# Fitting an antibody to a glycosylhydrolase from Histomonas meleagridis

A lysine on a surface loop marks this site, held by the starting antibody between aromatic rings and acidic side chains. The target is a family 20 glycosylhydrolase from Histomonas meleagridis, possibly just one domain of it, and the binder is an antibody Fv. All structures and outcomes described here are computed, with each predicted complex judged at its interface.

Target sequence: MLGWKTGETTPEWDKKKWDISSAVKSNGTYEITFKYTHGKHRLDMKDVKITCDGKTQGKDKHEGTAGFHHINNVYRITVDKYKEPVMLKAKLRSDGGNDSNGNILIRKV

Starting design: VH: QVQLVQSGGGLVQPGGSLRVSCAASGFTFSGYWMDWVRQAPGKGFEWVGRSFYSPDVDTTEYAASVRGRFTISRHTSEDLLYLELNTVKTEDTAVYFCARDAISYDDGGRPTFALAIWGQGTMVTVSS VL: DIQMTQSPSSVSASVGDRVIITCRASQGIYKNVAWYQQKPGRAPRLLIYDASKLQSGVPSRFSGRGSGTEFTLTINSLQPEDFATYYCQQSFNEVDTFGGGTKVEIK

A model of the two together, with the target as the first chain:
Amino acid sequence: MLGWKTGETTPEWDKKKWDISSAVKSNGTYEITFKYTHGKHRLDMKDVKITCDGKTQGKDKHEGTAGFHHINNVYRITVDKYKEPVMLKAKLRSDGGNDSNGNILIRKV
Amino acid sequence: QVQLVQSGGGLVQPGGSLRVSCAASGFTFSGYWMDWVRQAPGKGFEWVGRSFYSPDVDTTEYAASVRGRFTISRHTSEDLLYLELNTVKTEDTAVYFCARDAISYDDGGRPTFALAIWGQGTMVTVSS
Amino acid sequence: DIQMTQSPSSVSASVGDRVIITCRASQGIYKNVAWYQQKPGRAPRLLIYDASKLQSGVPSRFSGRGSGTEFTLTINSLQPEDFATYYCQQSFNEVDTFGGGTKVEIK
Repeated sequence: MLGWKTGETTPEWDKKKWDISSAVKSNGTYEITFKYTHGKHRLDMKDVKITCDGKTQGKDKHEGTAGFHHINNVYRITVDKYKEPVMLKAKLRSDGGNDSNGNILIRKV
Repeated sequence: QVQLVQSGGGLVQPGGSLRVSCAASGFTFSGYWMDWVRQAPGKGFEWVGRSFYSPDVDTTEYAASVRGRFTISRHTSEDLLYLELNTVKTEDTAVYFCARDAISYDDGGRPTFALAIWGQGTMVTVSS
Repeated sequence: DIQMTQSPSSVSASVGDRVIITCRASQGIYKNVAWYQQKPGRAPRLLIYDASKLQSGVPSRFSGRGSGTEFTLTINSLQPEDFATYYCQQSFNEVDTFGGGTKVEIK
């Protein structure tokens, strides 16, 4: 259920959040992938972070893209002080329109 | 010279099928969205569908009016784009245009979309 | 689908006139508008993209502006070759739609 769909993004940056407590159960380093699946408009992301009980965990500060071109869509974030709720937060936009779709994949590395 | 050269078309009876073709000259289709757009006689334009192909991606999208009846496909090594019209209706009568749906991919490292290059158009007439 | 309502449907004008064509979207589409010129029996020609950017090879007497829901194409000092039909187009969502067209005719 983690992802984004046509109509959920616009060409303007907007804050998004997802409860990822089901995927993050302990301290560790997590790989987060914004996997583009279909549509016309690439996804841009920035300010990608994990919070535990509202507190920001390790940082991966790069700005990213997901699409058919210029892919930079993988983040590695270290959780040091695990506590629920665990939230993934990001600013997203879809370049040029709203036709952007993908899945957010999370795994412990 | 970048251009699109169309072929095919003609007369078909309702419920029948035919194919129209679009050939790229001066560029390759890989990495570009290619669109089909139609214009009924004396009327404006209706978008029909689009396709994108690269070694890792092959995707199509269709207008609701043609979904399930029309198919967009490509012959990748020959840079040919096809529109197959099946189960045609009289309201499918139109000039069909192929178009490249991108200005460039160099503007800020991202595509700028508009129908920048058009084929000459191919007439399809559906008549009993 | 996003409707693009274009006005006027036709305009009679003389060489040298300023012509303004309007296109209104049924919802906000930011700057995702292109403008095309079509002469009888020919494929359309792209004039303007991203609401205001002039396509290469298009004369500077053509200009576009707008954002959100209301967009205009302006022809400053109409020339004989500008008598044609003009169309707007949005590609903001997965379904492209065009305006109904504006025929620019000699007065």

HC and LC denote the antibody's heavy and light chains, each numbered sequentially. The lysine, target K40, forms salt bridges with HC D101 and LC D96 and lies against HC W33 and HC F113. Nearby, HC F52 meets target F68, while LC Y30 and LC F92 cover the loops around target P11 and N98. Each design is made from the best design so far and compared with it.

## Design 1: HC P55I

With HC P55I in CDR-H2, predicted binding is weaker. The proline has no steady contact with the target, yet the isoleucine variant cannot be placed with confidence. The contacts offer no explanation, and the starting design is kept.

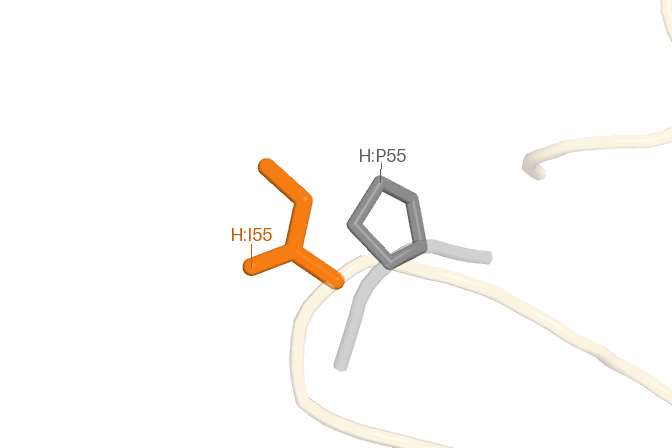
HC P55I, with no target residue near enough to draw; close-ups show the old side chain in gray, the new one in orange and target residues in blue. Dashes in these pictures mark polar contacts in a single prediction; the text counts only contacts that most of the models share.

## Design 2: HC T59M and LC N93L

Combining HC T59M with LC N93L makes the modelled interface deteriorate sharply. HC T59, in CDR-H2, has no consistent contact, and LC N93, in CDR-L3, only grazes target N98 and D99. Both small polar residues become larger and hydrophobic, and no reliable pose emerges. Either could be responsible, and neither is kept.

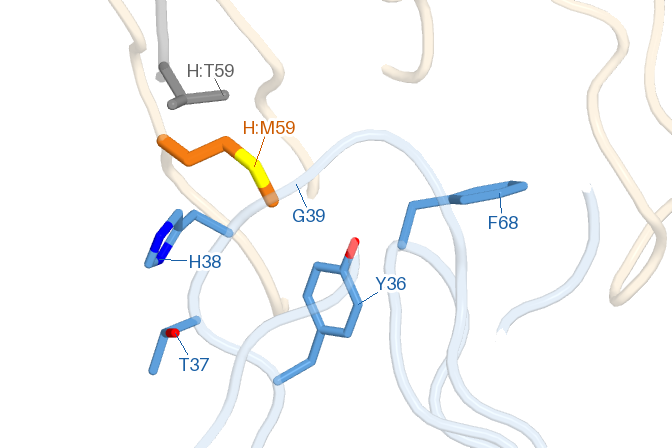
HC T59M near target Y36, H38, G39 and F68.

## Design 3: LC N93Y

LC N93Y alone leaves the antibody far less likely to bind, by the model. The asparagine's light touch on target N98 and D99 gives way to an uncertain pose. As the leucine variant also fares badly, this position may have little room for bulk, or may need asparagine to shape CDR-L3. The starting design stands.

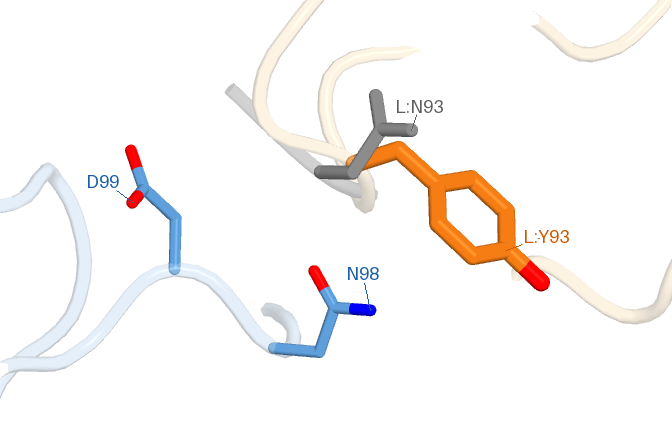
LC N93Y beside target N98 and D99.

## Design 4: HC P111S

HC P111S, in CDR-H3, is predicted to stabilize the complex. The proline makes no steady contact, and the serine merely brushes target D95. Elsewhere, LC N93 gains a backbone hydrogen bond to target K40. Removing the proline ring may free the long loop and let the antibody settle more closely. This becomes the best design so far.

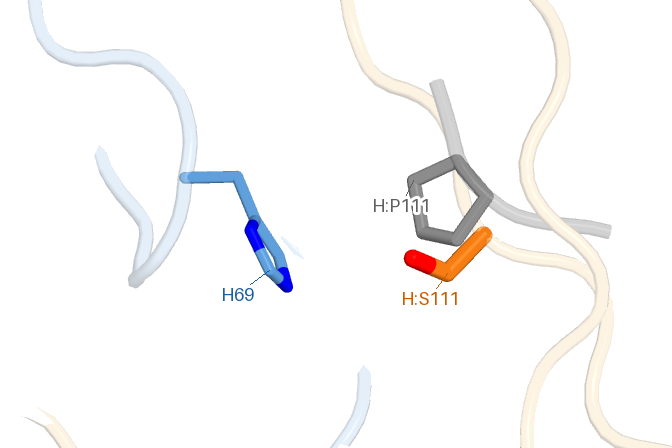
HC P111S with target H69.

## Design 5: HC F52N and LC F92R

Predicted binding is much weaker with HC F52N and LC F92R together. HC F52 rests against target F68. LC F92 covers target P11, G97 and N98, and its backbone hydrogen-bonds to that of N98. With both rings replaced by polar side chains, the model finds no dependable pose. Lost hydrophobic packing is a likely cause, though the two effects cannot be separated. Both substitutions are dropped.

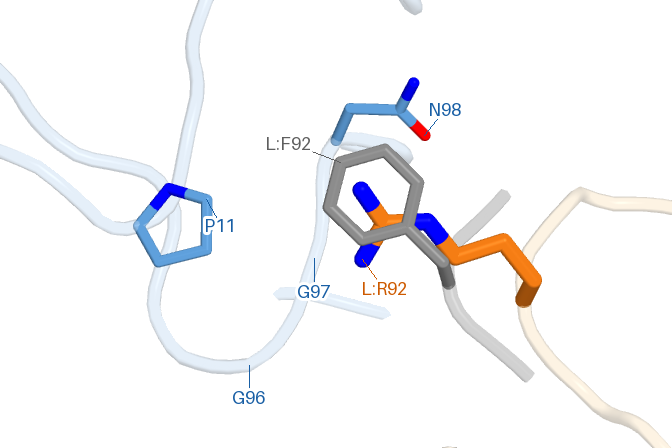
LC F92R among target P11, G96, G97 and N98.

## Design 6: HC W33T

The modelled interface deteriorates with HC W33T in CDR-H1. The tryptophan spans target G39, K40 and F68, whereas threonine keeps no steady contact. HC F52 shifts from target F68 to G39, and HC V57 and T59 also lose F68. LC S91 gains a backbone hydrogen bond to target H41, but this apparently cannot make up for the missing packing. Tryptophan stays.

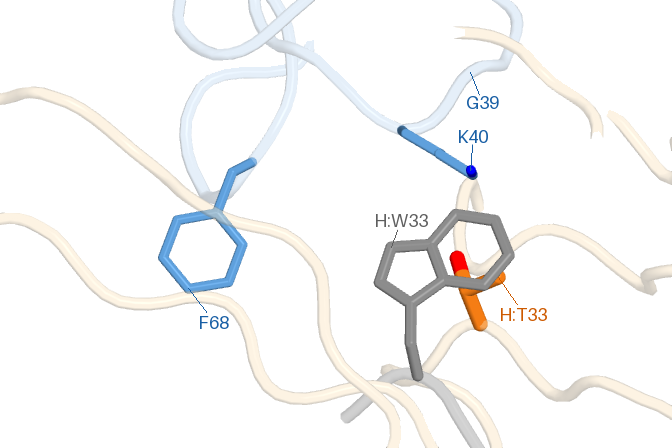
HC W33T facing target G39, K40 and F68.

## Design 7: HC G108Y

HC G108Y leaves predicted binding essentially unchanged. Glycine and tyrosine make the same backbone hydrogen bond from CDR-H3 to target R42, and the added ring finds no steady partner, although HC Y105 gains contact with target H69. A backbone interaction can survive a large change of side chain without profiting from it. The substitution is not carried forward.

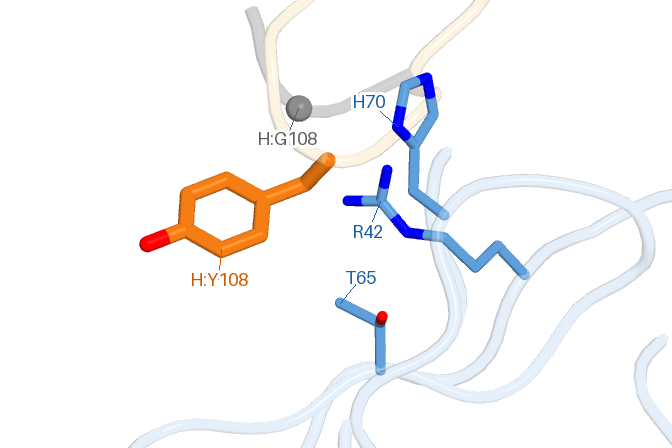
HC G108Y near target R42, T65 and H70.

## Design 8: HC W33F

With HC W33F, the antibody is more likely to bind, by the model. Phenylalanine keeps the contacts with target K40 and F68 but gives up G39. HC T59 moves from target F68 to G39 and hydrogen-bonds to its backbone, while HC V57 reaches target Y36. HC E61 also ceases to sit near the like charge of target D99.

Taken with the threonine result, this suggests that the position needs a ring to cover the lysine's hydrocarbon stem and F68, and that a smaller ring lets CDR-H2 approach. This is now the best design so far.

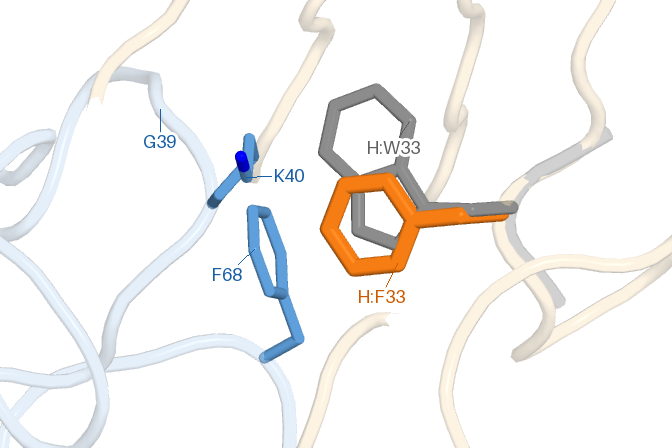
HC W33F facing target G39, K40 and F68.

## Design 9: HC F113H

HC F113H, in CDR-H3, is predicted to destabilize the complex. Phenylalanine lies against target K40 and H41, but histidine retains only K40. The contacts of HC V57 with target Y36 and of HC T59 with target G39 also disappear. The smaller, more polar ring probably fills this space less well, so phenylalanine is retained.

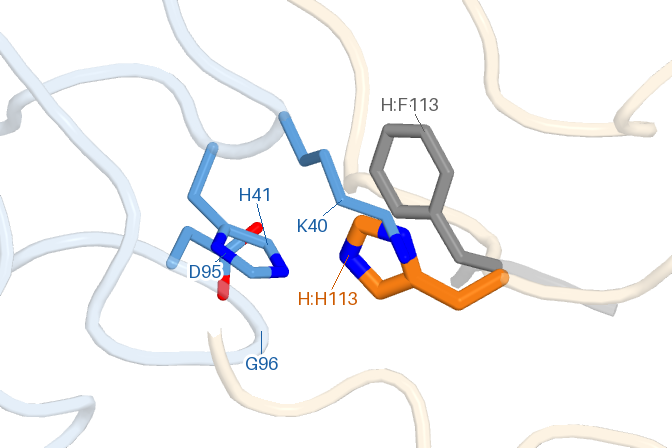
HC F113H beside target K40, H41, D95 and G96.

## Design 10: HC I103H

After HC I103H, the modelled interface is about as good as before. Neither isoleucine nor histidine makes steady contact with the target from this CDR-H3 position, which plausibly explains why the change in polarity matters so little. Isoleucine stays.

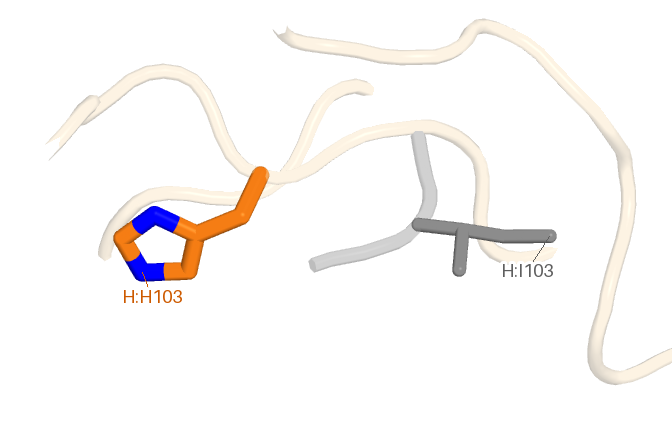
HC I103H, with the old binder laid onto the new pose and no target residue close enough to draw.

## Design 11: HC P55I and LC N32A

Pairing HC P55I with LC N32A gives stronger predicted binding. HC position 55 has no steady contact before or after. In CDR-L1, the asparagine's hydrogen bond to the backbone of target G96 is replaced by a faint touch from alanine.

These contacts do not explain the gain. HC P55I alone is unfavorable in Design 1, but the antibody has changed since then, so neither substitution can take the credit. Both enter the best design so far.

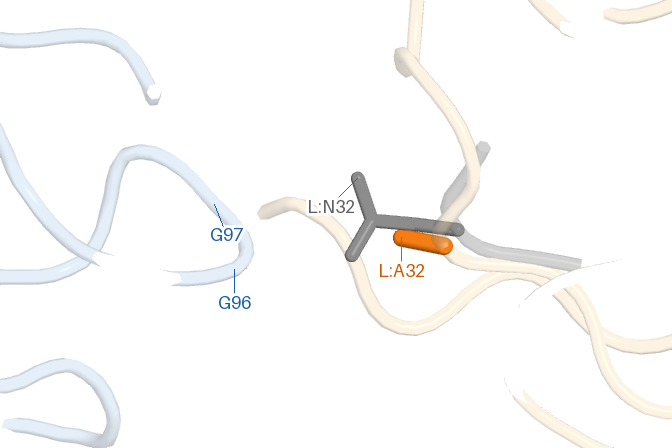
LC N32A next to target G96 and G97.

## Design 12: HC V57I and LC F92R

HC V57I with LC F92R is predicted to destabilize the complex severely. The valine contacts target Y36 and F68, and the phenylalanine lies across target P11, G97 and N98. The variant has no trustworthy pose. Suspicion falls on LC F92R, shared with Design 5, since a flexible, charged arginine is a poor replacement for a flat ring against proline and glycine. It is not tested alone, however, and the pair is discarded.

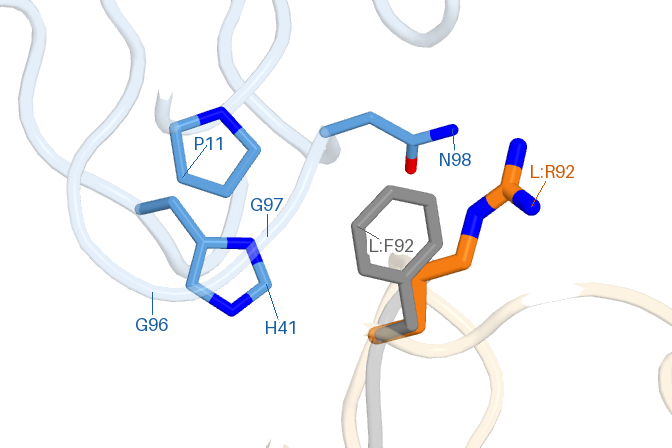
LC F92R among target P11, H41, G96, G97 and N98.

## Design 13: HC F52L

With HC F52L, the antibody is about equally likely to bind, by the model. Leucine meets target F68 as phenylalanine does, suggesting that a hydrophobic side chain suffices without a ring. HC T59 also reaches target F68, and backbone hydrogen bonds form from HC D58 to target G39 and from HC D106 to target T65. These bring no clear advantage, and phenylalanine is kept.

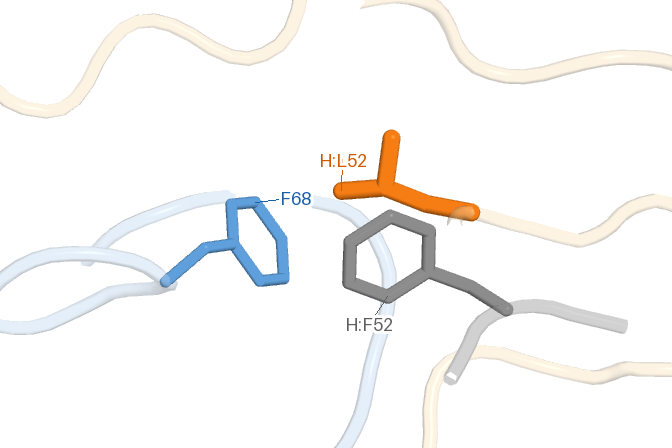
HC F52L against target F68.

## Design 14: HC Y105F and HC S111G

The modelled interface improves when HC Y105F and HC S111G are combined in CDR-H3. In the best design so far, neither original residue has a steady contact. The new phenylalanine nestles among target Y36, K40, H41, R42, G67 and F68, while the glycine skims target H41, D95 and G96. HC T59 also gains contact with target F68.

Losing the hydroxyl may make the ring easier to bury, and glycine may give the loop the freedom to deliver it. Their separate contributions are unknown, and both are carried forward.

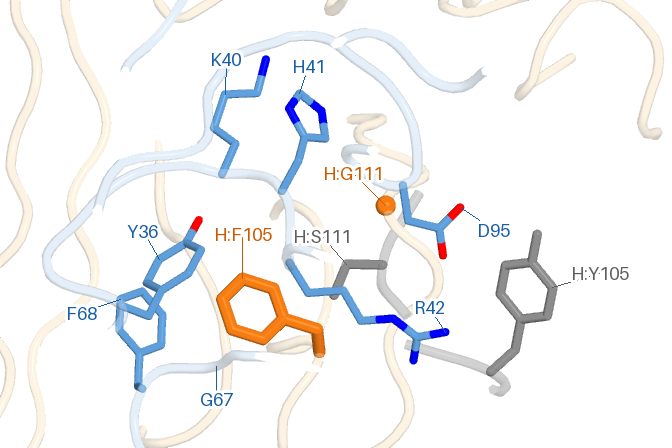
HC Y105F and HC S111G near target Y36, K40, H41, R42, F68 and D95, with the old binder laid onto the new pose.

## Design 15: HC F113W and LC Y30N

Predicted binding is weaker with HC F113W and LC Y30N. Tryptophan preserves the contacts with target K40 and H41. In CDR-L1, tyrosine covers target T10, P11 and E12 and hydrogen-bonds to T10, whereas asparagine covers only P11 and hydrogen-bonds to E12. The reduced coverage could explain the loss, though the bulkier tryptophan may contribute. Neither substitution is adopted.

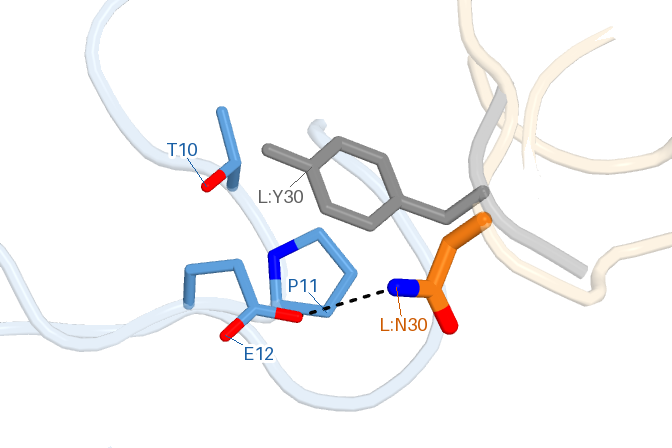
LC Y30N beside target T10, P11 and E12.

## Design 16: LC N93Y and LC D96G

LC N93Y together with LC D96G makes binding far less likely, by the model. Both original residues hold target K40, the asparagine through a backbone hydrogen bond and the aspartate through a salt bridge. The variant's pose is uncertain. Removing a charge partner is plausibly costly, but LC N93Y is already very damaging alone in Design 3, so the glycine's share is unknown. Both are rejected.

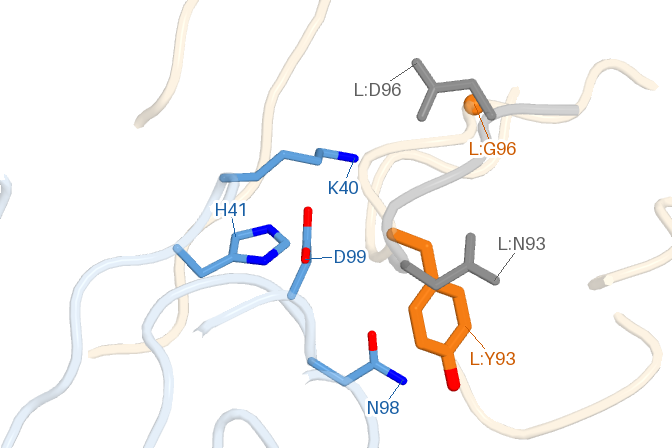
LC N93Y and LC D96G near target K40, H41, N98 and D99, with the variant laid onto the earlier design's pose.

## The resulting antibody

Design 14 is the best overall, with a confidently modelled interface and much stronger predicted binding than the start. It carries HC W33F, P55I, Y105F and P111G (by way of serine), along with LC N32A.

Final design: VH: QVQLVQSGGGLVQPGGSLRVSCAASGFTFSGYFMDWVRQAPGKGFEWVGRSFYSIDVDTTEYAASVRGRFTISRHTSEDLLYLELNTVKTEDTAVYFCARDAISFDDGGRGTFALAIWGQGTMVTVSS VL: DIQMTQSPSSVSASVGDRVIITCRASQGIYKAVAWYQQKPGRAPRLLIYDASKLQSGVPSRFSGRGSGTEFTLTINSLQPEDFATYYCQQSFNEVDTFGGGTKVEIK

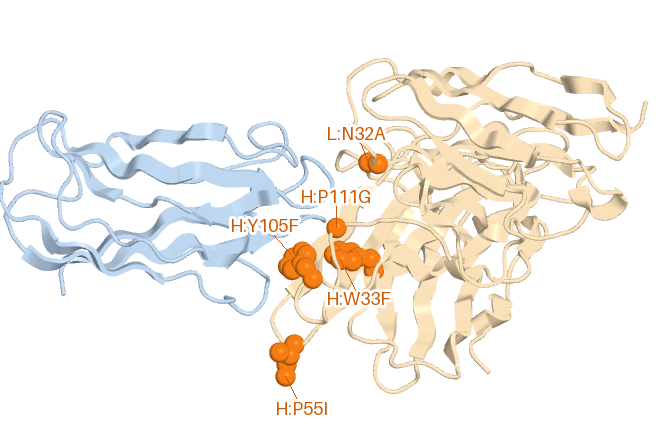
The whole final complex, with the target in pale blue, the binder in pale orange and side chains that differ from the start as orange spheres.

## What this target wants from a binder

The predictions favor surrounding target K40 with phenylalanines at HC 33, 105 and 113, while LC D96 pairs with its charge and LC S91 and N93 supply backbone hydrogen bonds. Neighboring target F68 suits hydrophobic partners: the rings at HC 33 and 105, phenylalanine or leucine at HC 52, and HC V57. Polar residues line this patch, with HC T59 hydrogen-bonding to the backbone of target G39, and HC D106 to target H69 and the backbone of F68.

On the other side, the best models keep aromatic LC Y30 and F92 over target P11 and its surroundings. They also favor a small, flexible residue over proline at HC 111. The changes to avoid, by these predictions, are threonine at HC 33, histidine at HC 113 and bulk at LC 93. Arginine at LC 92 and asparagine at LC 30 are also suspect, though each is seen only alongside another substitution.